# Designing a minibinder against 8-oxo-dGTP diphosphatase

This site on the 8-oxo-dGTP diphosphatase from Nocardiopsaceae posed a mixed chemical problem. A largely nonpolar loop of isoleucine, proline and glycine lay beside acidic side chains interspersed with arginines, so a binder had to cover greasy surface while accommodating charges of both signs.

Target sequence: MAEHPADDPADDHTGCLVLITDRRGRVLLQLRDDIPGICWPGHWVLPGGRREPGETWAQTAIREVFEETGIRLASVERAEVEPHASERVPPPVFRASFDGDEADLVLGEGQELRFVHPDGDLPEPIPPHIRHYIARRTASAEA

Starting minibinder, 76 residues: QSLLQQLYNTMPKKMRKLYFKFMRAYVKGTKKEKDKISKEEVKEFRKLLEKNVKEKGIPPEMPKELFEMIDEYLKQ

All structures and judgments about binding here came from computation, and none was measured. Each candidate was made from the best design so far and compared with it. Substitutions always refer to the binder.

## The rim of the nonpolar loop and the polar anchor

The first candidate carried Val27Lys+Lys47Glu. Val27, on the binder's second helix, only grazed the target's Pro36, while Lys47, on its fourth helix, had no lasting contact with the target. The result was expected to be a weaker binder. The new lysine also grazed Pro36, the glutamate found no partner, and binder Phe20 stopped resting against target Asp33. This pair alone could not show which substitution was responsible.

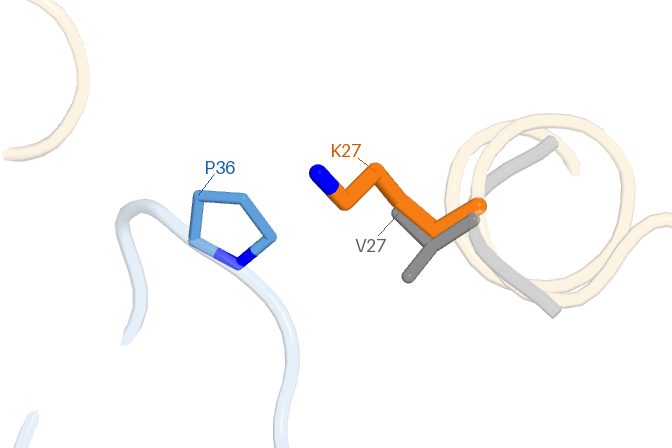
Val27Lys beside target Pro36, with the old side chain in gray, the new one in orange and the target in blue. Only one of the repeated predictions is pictured each time, with dashes for its possible hydrogen bonds; a bond that most other predictions lack is treated as absent in the text.

Asn9Gln+Met23Leu changed two interface residues. The binder's Asn9, on the first helix, hydrogen-bonded to target Arg50, partly through backbone, and its Met23, on the second, lay against target Ile35 and Pro36. This candidate was expected to be a far weaker binder. It could not be placed reliably on the target. A longer amide may have misaligned the hydrogen bonds, or branched leucine may have fitted the loop poorly, but neither was tested alone.

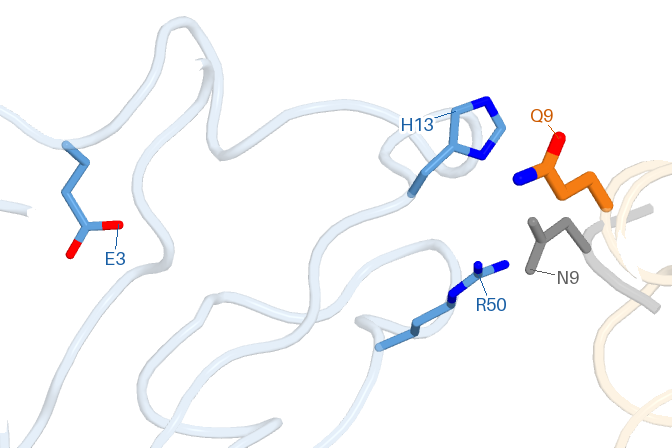
Asn9Gln with target Glu3, His13 and Arg50.

## Positions outside the contact surface

Lys32Glu+Ile58Leu altered the binder's third helix and a loop, at positions that made no steady contact with the target. The pair was expected to give a stronger binder and was carried forward. Neither new residue engaged the target, so the contacts did not explain the gain.

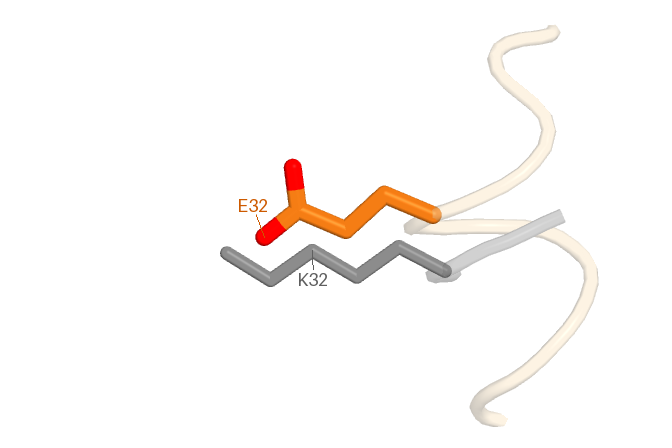
Lys32Glu, with no target residue near enough to be drawn.

## The face over the nonpolar loop

Tyr8Trp enlarged a ring on the first helix that leaned on target Ile38. A weaker binder was expected. Tryptophan still met Ile38, but packing was lost between binder Arg16 and target Arg50, and between binder Phe20 and target Asp33. The bulkier ring may have nudged the neighboring helix out of position.

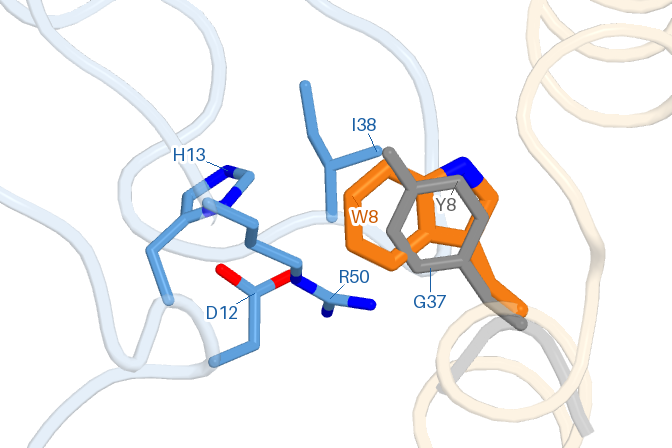
Tyr8Trp among target residues including Gly37, Ile38 and Arg50.

Val27Tyr put an aromatic ring where valine now sat against target Pro36. This candidate was expected to be a weaker binder. Tyrosine touched the same proline and nothing new, suggesting that the extra bulk had little to offer at this edge.

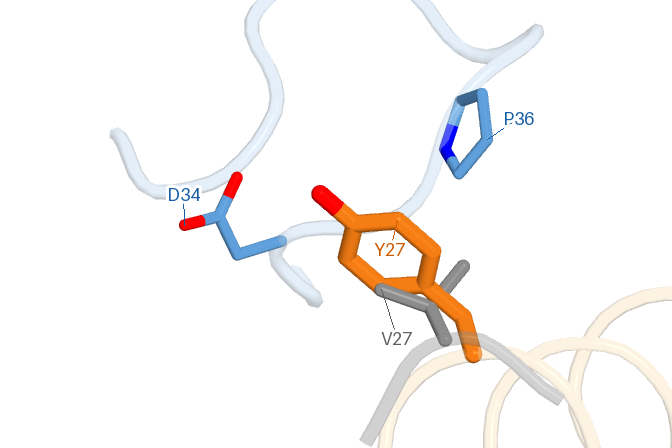
Val27Tyr near target Asp34 and Pro36.

Tyr19Phe removed a hydroxyl from the second helix, where tyrosine covered target Ile35 and hydrogen-bonded to the backbone of target Pro36. The expectation was a much weaker binder, and no dependable bound arrangement emerged. Because the two residues differ only by that hydroxyl, its hydrogen bond probably helped fix the helix on the loop.

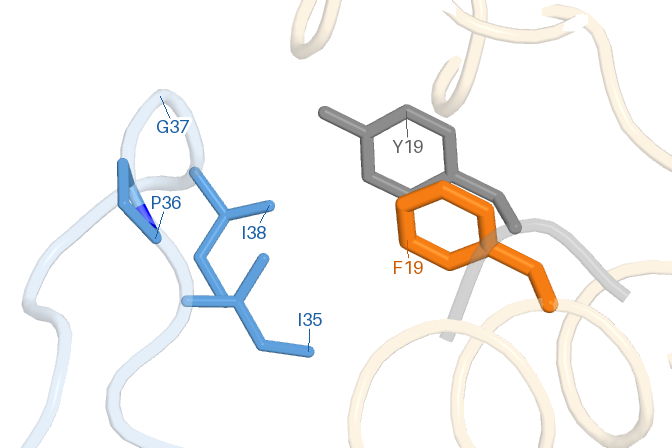
Tyr19Phe with target Ile35, Pro36, Gly37 and Ile38.

Val27Lys was then made alone, again replacing the valine against target Pro36. It was expected to be a weaker binder than the best design so far. Lysine merely brushed target Asp34 and Pro36 and formed no salt bridge. Together with the tyrosine result, this suggested that a compact nonpolar side chain suited the position.

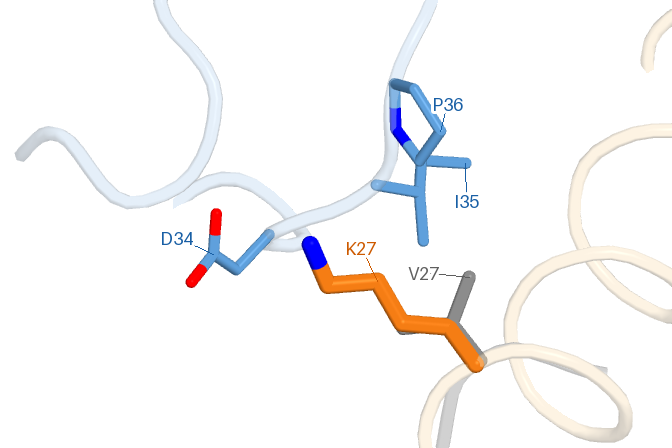
Val27Lys with target Asp34, Ile35 and Pro36.

Gln1Phe+Phe20Met changed the binder's first residue, which had no regular partner, and a second-helix ring that contacted target Asp33, Ile35 and Ile38. The candidate was expected to be about an equally strong binder and was not kept. Binder Phe1 stayed free, while Met20 reproduced the old contacts, so that packing apparently did not require a benzene ring.

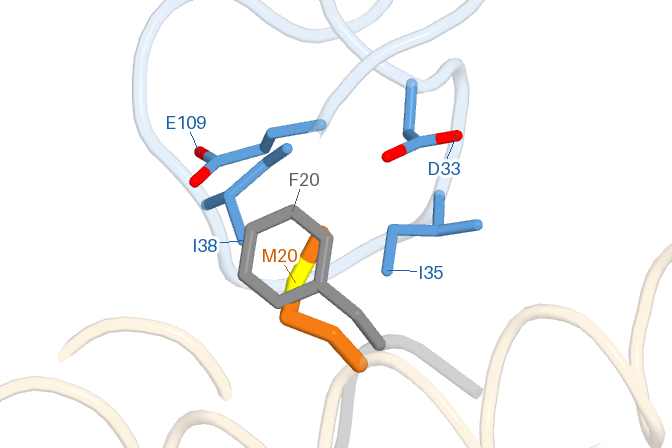
Phe20Met among target Asp33, Ile35, Ile38 and Glu109.

## The acidic side chains

Arg24Asn exchanged a second-helix arginine, salt-bridged to target Asp33, for a short neutral amide. This was expected to be a stronger binder and became the best design so far. Asparagine made a hydrogen bond to the same aspartate. Exposed salt bridges often yield little net energy, and a shorter side chain may have reached this partner with less flexibility to give up.

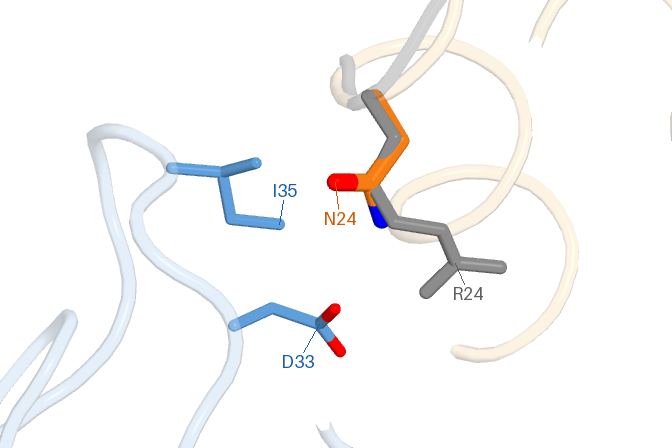
Arg24Asn beside target Asp33 and Ile35.

Lys13Arg retained a positive charge early in the second helix. The lysine had lain against target Glu52 and paired with target Glu67, close to the like charge of target Arg63. A stronger binder was expected, and the substitution was kept. Arginine had the same neighbors, while binder Lys17 regained a salt bridge to target Glu67 and added one to target Glu109. The broad guanidinium group may have settled the helix more favorably over these acids.

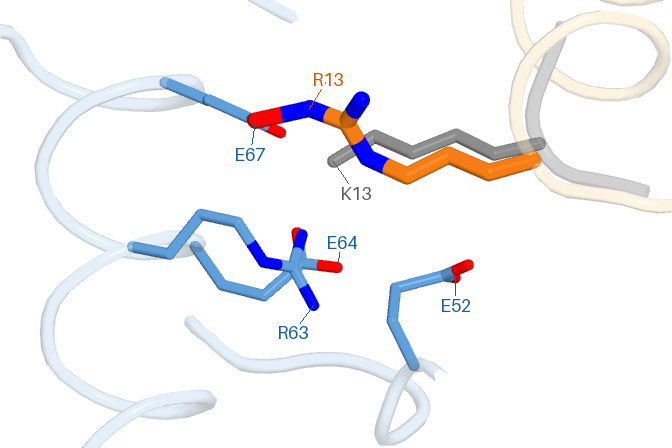
Lys13Arg with target Glu52, Arg63, Glu64 and Glu67.

## Contacts along the first two helices

Gln5Glu introduced a negative charge on the first helix, where glutamine rested on target Gly37. The candidate was expected to be neither a stronger nor a weaker binder, so glutamine stayed. Glutamate made the same contact, which probably depended more on shape than on charge.

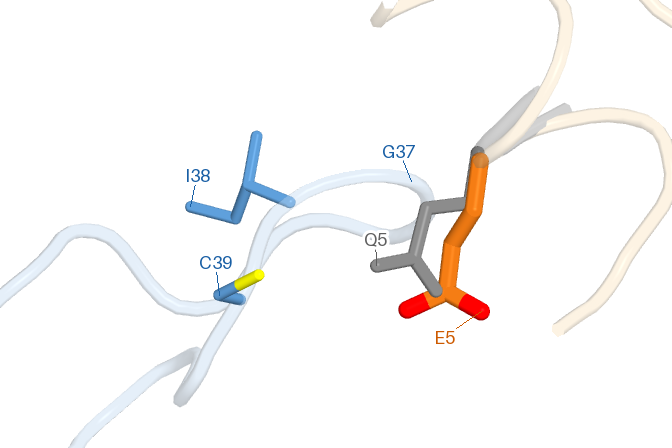
Gln5Glu near target Gly37, Ile38 and Cys39.

Tyr19Ile placed a branched aliphatic residue where tyrosine met target Ile35 and the backbone of target Pro36. It was expected to be a far weaker binder, with no trustworthy placement on the target. Isoleucine lacked both the reach and the hydroxyl of tyrosine, and nonpolar character alone seemed insufficient.

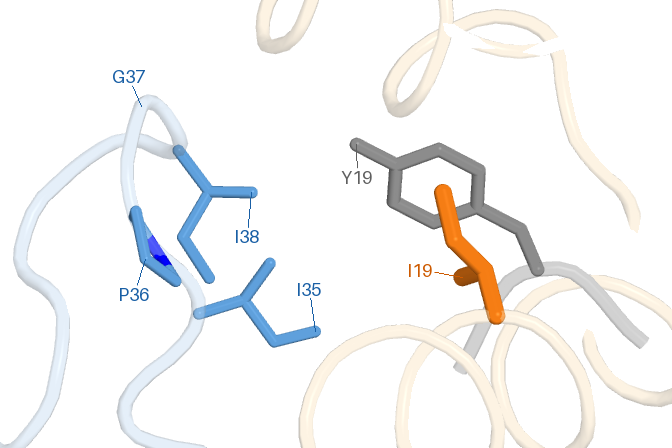
Tyr19Ile with the target loop from Ile35 to Ile38.

Arg13Met+Met23Arg moved a positive charge along the second helix. Binder Arg13 had touched target Glu52 and paired with Glu67, and binder Met23 had covered target Ile35 and Pro36. A much weaker binder was expected, and the complex could not be modelled with confidence. Removing a salt bridge and putting a charge against nonpolar surface were both plausible causes, though they could not be separated.

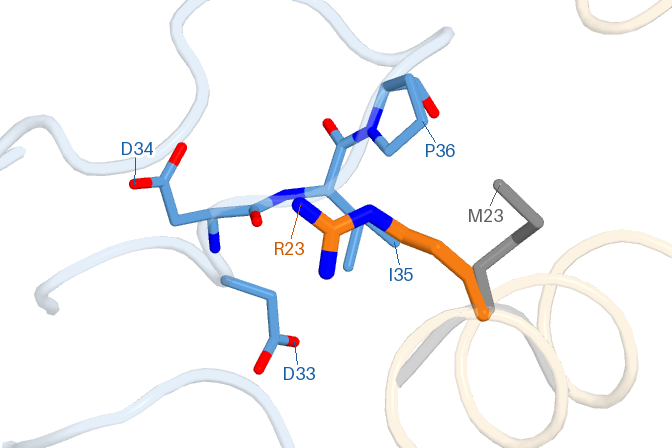
Met23Arg, laid onto the earlier design's pose, with target Asp33, Asp34, Ile35 and Pro36.

Leu4Ile shifted the branch point of a first-helix side chain that spanned target Pro36 and Gly37. This candidate was expected to be a weaker binder. Isoleucine kept only the proline contact, although binder Tyr8 now reached Gly37. Branching next to the backbone may have suited the loop surface, or the helix itself, less well.

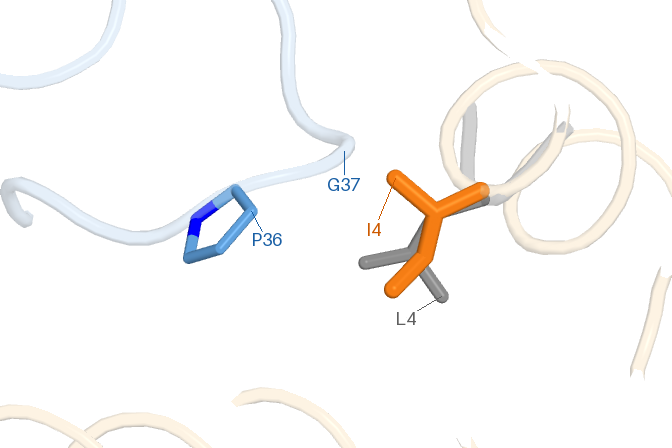
Leu4Ile beside target Pro36 and Gly37.

## The aromatic residues at the center

Phe20His put a polar ring where phenylalanine lay among the target's Asp33, Ile35, Ile38 and Glu109. The result was expected to be a stronger binder and was carried forward. Histidine still packed against both isoleucines, no longer touched Glu109, and hydrogen-bonded to Asp33. It probably suited this border between nonpolar and acidic surface by offering a hydrogen bond donor, which the phenylalanine and methionine side chains lacked.

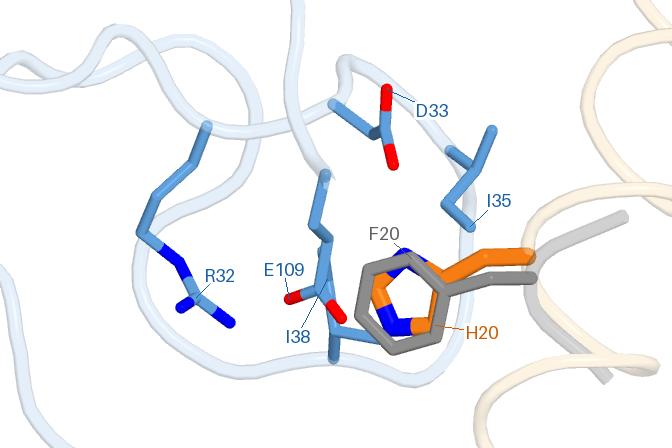
Phe20His among target Arg32, Asp33, Ile35, Ile38 and Glu109.

Tyr8Phe+Tyr19Phe removed two hydroxyls. Binder Tyr8 had contacted target Gly37 and Ile38, while binder Tyr19 held target Ile35 and the Pro36 backbone. The pair was expected to give a weaker binder. In the model, Phe8 touched only Ile38, and Phe19 touched Ile35 and Ile38 without the hydrogen bond. Binder Asn9 gained a backbone hydrogen bond to target His13. The lost bond to Pro36 was a likely cost, though in this changed sequence the penalty was milder than for Tyr19Phe earlier.

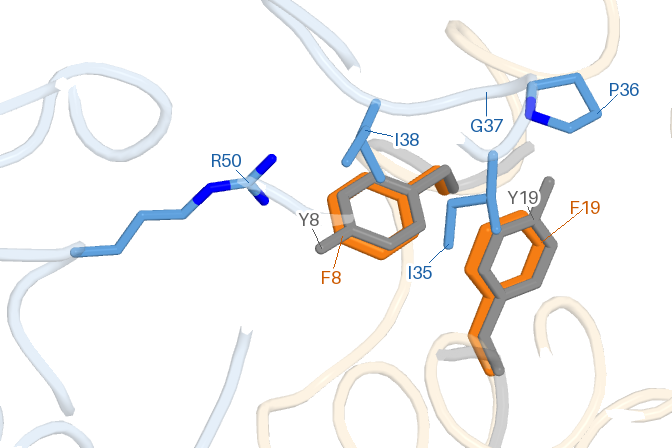
Tyr8Phe+Tyr19Phe with target Ile35, Pro36, Gly37, Ile38 and Arg50.

Tyr19Leu substituted leucine for the tyrosine that joined target Ile35 to the Pro36 backbone contact. It was expected to be a far weaker binder. Leucine still reached Ile35, but the binder shifted. Its Ser2 and Gln5 hydrogen-bonded to the backbones of target Gly37 and Cys39, respectively, and its Leu4 moved from target Pro36 to Ile38. Binder Gln5 also lost its packing with target Gly37, as did binder Arg13 with target Glu52. This again suggested that tyrosine set the register of the interface.

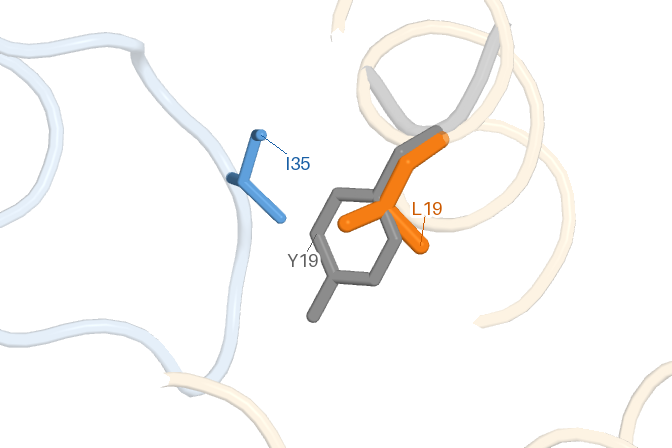
Tyr19Leu beside target Ile35, with the old binder laid onto the new pose.

## The interface as a whole

The best design overall carried Lys13Arg+Phe20His+Arg24Asn+Lys32Glu+Ile58Leu. It was expected to be a far stronger binder than the starting design, and its interface was predicted with confidence.

Final sequence: QSLLQQLYNTMPRKMRKLYHKFMNAYVKGTKEEKDKISKEEVKEFRKLLEKNVKEKGLPPEMPKELFEMIDEYLKQ

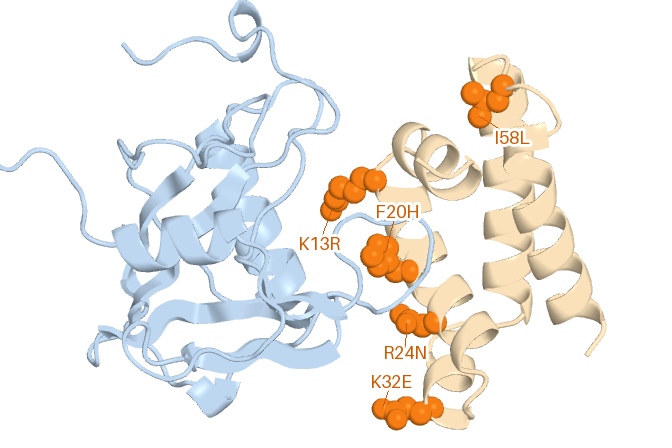
The final complex, with the target in pale blue, the binder in pale orange and side chains that differ from the start as orange spheres.

The predictions favored a binder that covered the target's Ile35 to Ile38 loop with its own Leu4, Gln5, Tyr8, Tyr19, Met23 and Val27. Tyrosine at position 19 was the clearest preference, combining a ring for packing with a hydroxyl for the target's backbone. Position 5 accepted either glutamine or glutamate.

Around that loop, the predictions favored compact hydrogen bond donors facing target Asp33, namely histidine at binder position 20 and asparagine at 24. The binder's Arg13, Arg16 and Lys17 supplied positive charge for the target's Glu52, Glu67 and Glu109, with arginine preferred to lysine at 13, and its Asn9 hydrogen-bonded to target Arg50.

The predictions disfavored phenylalanine or aliphatic residues at binder position 19, tryptophan at 8, isoleucine at 4, and lysine or tyrosine at 27. They also argued for leaving Asn9, Met23 and the charge at 13 in place, although these were only ever removed in pairs.